Nanobody designs against mitochondrial elongation factor Ts

A phenylalanine ringed by the nanobody's CDR2 and CDR3 side chains marked the site on the target, mitochondrial elongation factor Ts (tsfm) from Dictyostelium discoideum. All structures and binding outcomes here were predicted by computer, not measured.

Target sequence: PTELVVQLRKKTQSPVQECKKALQASNNDMDGAIKWLLEKGKATAEKLKSRVSAEGIISVLVDSGSGKAVILEMNSETDFVSRGDIFRNLARDISKATLSNPISGGKLAENGILELDPTQVENIYPIKINITNEDGVAEEMTIKDSIVRIVSKLRENIVIRRASFIQPLNNNNNNSKSYISSYAHDSTSEKKDVGRLGSIVQFEYQGDCNNMNSLKEFANQLAIHIVSNSPSVVTVNDIPSSVLEECKNNNKNPESLYDDMVLYEQSYMYSPDHSVKQYLEILSEKLGIKNLSVKTFRRYAIGETAERV

Starting nanobody: QLQLVESGGGLVQAGGSMRLSCAASGTFSEYAMGWHRQAPGKQRELVARIFSGSTDYDDSVKGRFTISRDNTKNTVYLQMNSLKVEDTAVYYCAAGEYFGYDSGWEYDYWGQGTQVTVSS

Numbering ran sequentially along each chain, with no antibody scheme. Residues are the binder's unless marked as the target's. Each round began from the parent sequence, the best design so far.

1. S52->W in CDR2 was combined with G100->W and Y101->W in CDR3. S52 and G100 had only grazed the target, while Y101 had rested on target T78 and F80. Incorporating these edits was predicted to reduce affinity sharply. No reliable pose emerged. The bulky rings may have crowded the interface, though none could be blamed individually. The parent sequence stayed.

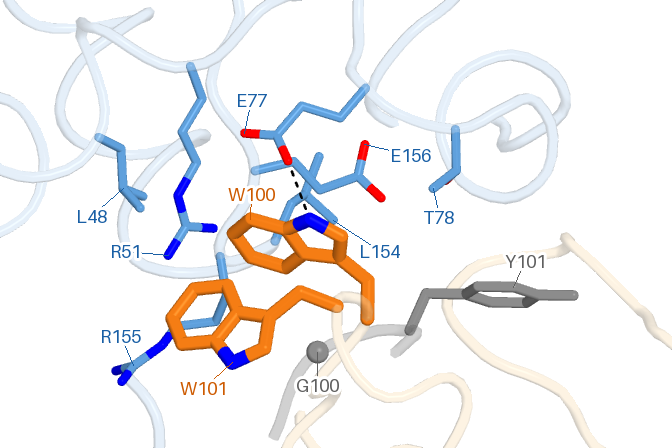
G100->W and Y101->W near target T78, L154 and R155, with old side chains gray, new ones orange and target residues blue. Each close-up shows one of several predicted models, with close polar atoms joined by dashes; the text counts only contacts that most of the models share.

2. T27->I changed a CDR1 residue that had no stable target contact. Predicted binding went up. I27 lay against target V6, R9 and V16, and the backbones of S29 and E30 gained hydrogen bonds to target R9. Isoleucine probably suited this valine patch better than polar threonine did. This became the parent sequence.

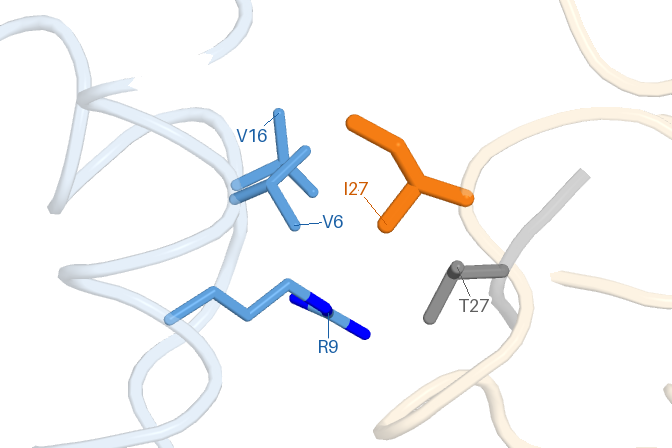
T27->I beside target V6, R9 and V16, with the old binder overlaid on the new pose.

3. E30->Y, D56->W and G100->R altered CDR1, CDR2 and CDR3, respectively. E30 had contacted target R9 and Q13 and formed a salt bridge with target K153. D56 had leaned on target F80, and G100 had skimmed target L154 and R155. The substitutions greatly reduced modelled affinity. The complex had no dependable pose. Removing two acids and adding arginine plausibly clashed with a site rich in basic residues, although bulk could also have mattered. The edits were dropped.

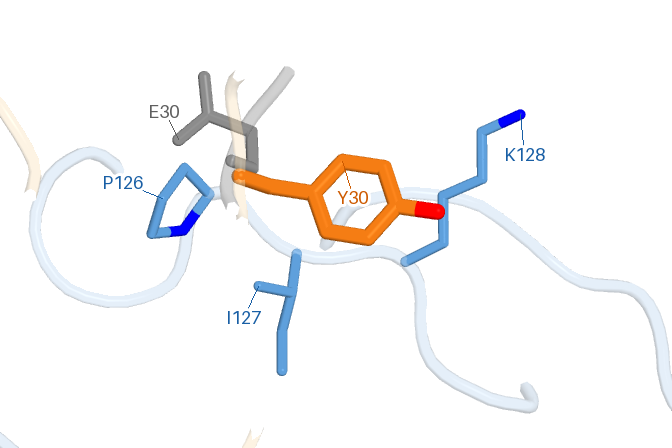
E30->Y with target P126, I127 and K128, the old binder overlaid on the new pose.

4. E97->Q and W105->F were made in CDR3. E97 had touched target P15 and hydrogen-bonded to the backbone of target V16, while W105 had sat against target F80. Incorporating the pair lowered expected affinity steeply. Q97 held no stable contact, F105 still reached target F80, and CDR1 contacts rearranged. Either the lost charge or the smaller ring could have been responsible. Neither edit was kept.

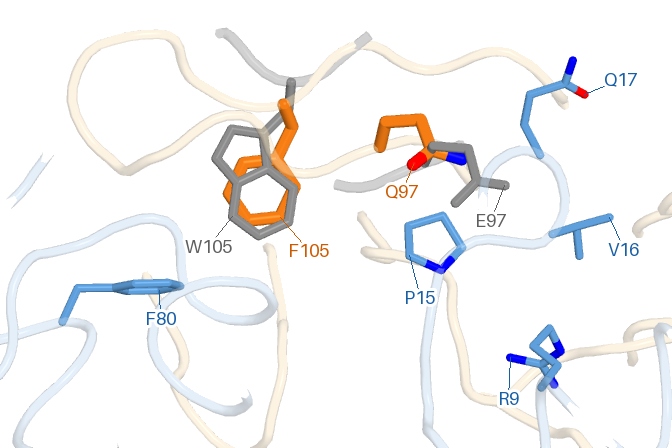
E97->Q and W105->F with target P15, V16 and F80.

5. A32->V in CDR1 accompanied F99->M in CDR3. A32 had lacked a lasting contact, and F99 had brushed target R155. Computed binding stayed about level. The new side chains were just as peripheral. E30 traded its backbone hydrogen bond to target R9 for a salt bridge, and F51 gained target F80 and I86, so gains and losses may have cancelled. The parent sequence stood.

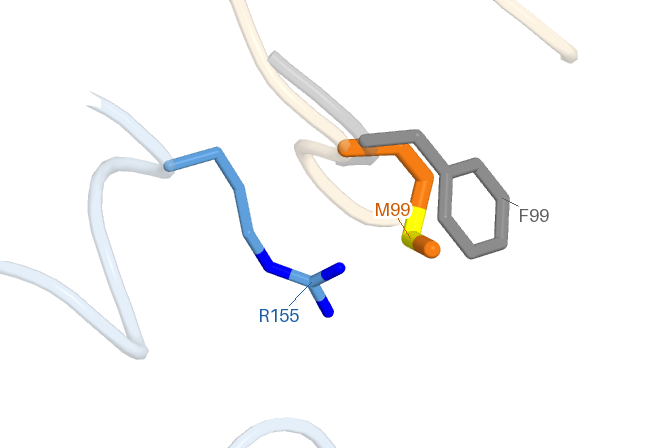
F99->M beside target R155.

6. I27->T in CDR1 joined F99->M and D102->P in CDR3. I27 had covered target V6, R9 and V16, while F99 and D102 had grazed target R155 and T78, respectively. The substitutions probably reduced predicted affinity. M99 settled against target R155, but T27 and P102 made no stable contact, and CDR1 lost its backbone bonds to target R9. Undoing round 2 was a plausible cause, though proline might also have constrained CDR3. The set was discarded.

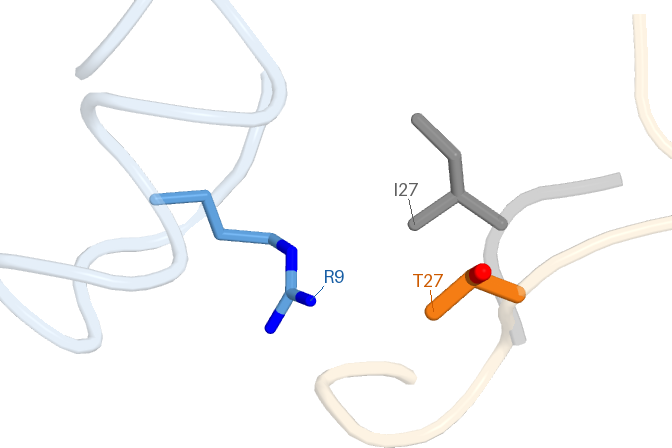
I27->T near target R9, with the old binder overlaid on the new pose.

7. A32->V and F99->M returned with D102->S. Of the old residues, only F99 and D102 had reached the target, lightly, at its R155 and T78. Incorporating all three boosted modelled affinity slightly. V32 and S102 had no steady partner, and M99 skimmed target R155. As in round 5, E30 gained a salt bridge to target R9 and F51 reached target F80 and I86. Only D102->S separated the two rounds, suggesting that it supplied the small gain, though its contacts did not explain how. This became the parent sequence.

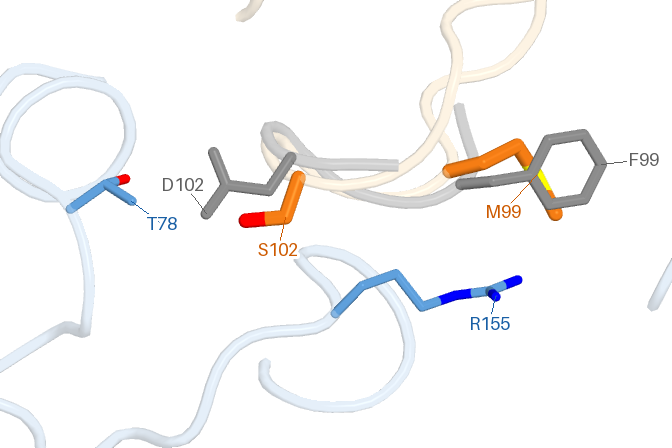
F99->M and D102->S with target T78 and R155.

8. E30->D in CDR1 was paired with S102->D in CDR3. E30 had lain against target R9 in a salt bridge, while S102 had no regular contact. Predicted binding held roughly steady. D30 kept the bridge and D102 found no partner. S29 gained contacts with target N133 and E134 as E97 lost target P15 and V16, perhaps an even exchange. The parent sequence was retained.

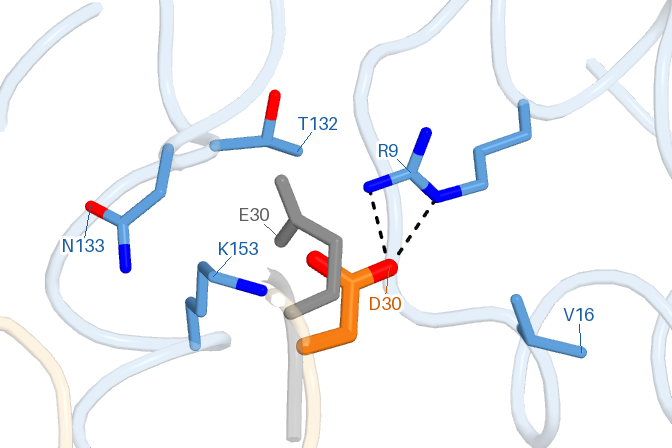
E30->D with target R9, N133 and K153.

9. S103->T added a methyl group at a CDR3 position with no persistent target contact. The substitution was essentially neutral for computed affinity. T103 also stayed unengaged, which probably explained the indifference despite small contact shifts elsewhere. It was not carried forward.

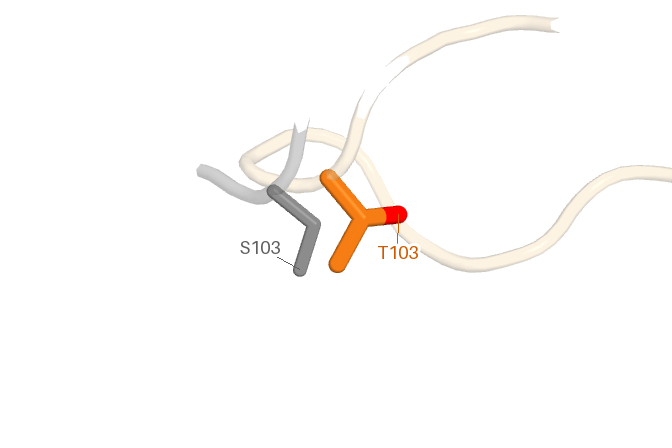
S103->T, with no target residue close enough to draw.

10. M99->L replaced a CDR3 side chain that had just reached target R155. Incorporating leucine left expected affinity about the same. L99 made the same glancing contact, while E30 took over target P15 and V16 from E97. This edge position seemed to accept either hydrophobic side chain. The parent sequence kept M99.

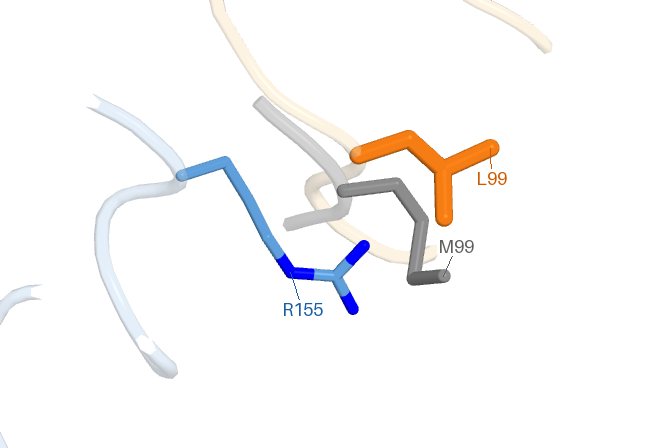
M99->L beside target R155.

11. I27->T, E30->D and V32->A all fell in CDR1. In this parent sequence, neither I27 nor V32 had a stable contact, and E30 had paired with target R9. Modelled binding rose slightly. D30 formed salt bridges with both target R9 and K153, T27 grazed target R9, and A32 remained unengaged. The shorter acid may have fitted better between the basic residues, although it was never tested alone and round 8 had shown no gain. Isoleucine was probably dispensable once its packing had lapsed. This became the parent sequence.

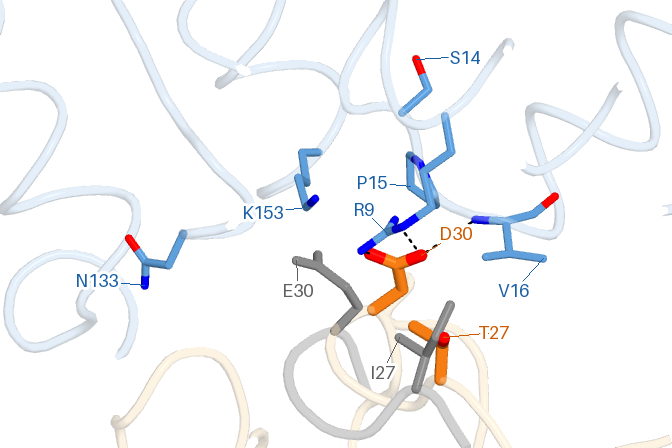
E30->D and I27->T with target R9, V16 and K153.

12. T55->D changed a CDR2 residue whose backbone had hydrogen-bonded to target R83. The substitution had little effect on predicted affinity. D55 preserved that bond and added a salt bridge to the same arginine, while F51 lost target L154. The lost packing, or the cost of stripping water from the charges, may have offset the bridge. T55 was kept.

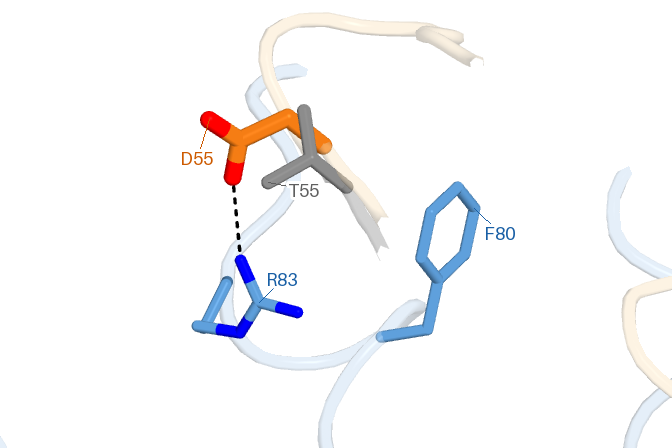
T55->D with target F80 and R83.

13. D30->E in CDR1 came with Y98->F and S102->D in CDR3. D30 had bridged target R9 and K153, Y98 had pressed against target F80 and L154, and S102 had no steady partner. Incorporating these edits reduced computed affinity. E30 touched target R9 but formed neither salt bridge, F98 preserved the packing, and D102 stayed unengaged. The lost bridges offered the clearest explanation, though the missing hydroxyl or the added charge could have contributed. The edits were dropped.

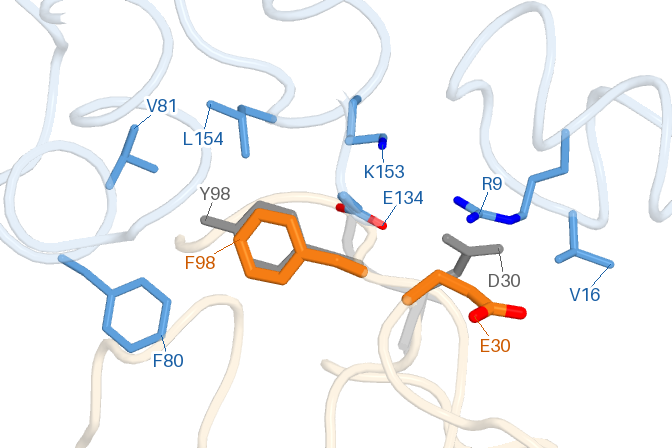
D30->E and Y98->F with target R9, F80, K153 and L154.

14. F51->Y in CDR2 was combined with S102->N in CDR3. F51 had nestled against target F80, I86 and L154, while S102 had made no lasting contact. Predicted binding hardly moved. Y51 held target F80 and I86 but lost L154, and N102 brushed target T78. Keeping an aromatic ring apparently preserved enough packing. The parent sequence was unchanged.

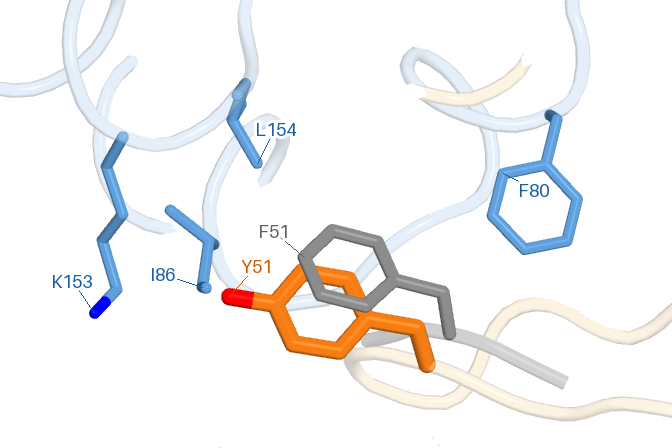
F51->Y with target F80, I86 and L154.

The best design came from round 11. It differed from the start by E30->D, F99->M and D102->S, and was predicted to bind far better, with a confidently modelled interface.

Final nanobody: QLQLVESGGGLVQAGGSMRLSCAASGTFSDYAMGWHRQAPGKQRELVARIFSGSTDYDDSVKGRFTISRDNTKNTVYLQMNSLKVEDTAVYYCAAGEYMGYSSGWEYDYWGQGTQVTVSS

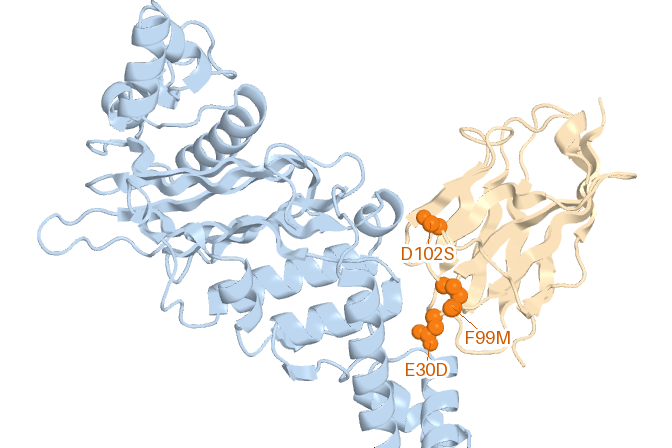
The final complex, with the target pale blue, the binder pale orange and side chains that differ from the start as orange spheres.

Overall, the predictions favored an aromatic cluster of F51, Y98, Y101 and W105 around target F80, extending to target T78, I86 and L154. Beside it, D56 touched target F80, while the small polar residues S52 and S54 and the backbone of T55 supplied hydrogen bonds along target F80 to I86. Acids suited the basic flanks, with D30 between target R9 and K153, and E97 paired with target R155. Position 99 tolerated several hydrophobic side chains, position 102 leaned toward a neutral polar one, and isoleucine at 27 seemed useful only while it reached the target's valine patch. The predictions most disfavored combinations that put tryptophans at 52, 100 and 101, replaced the acids at 30 and 56 while adding arginine at 100, or neutralized E97 while shrinking W105.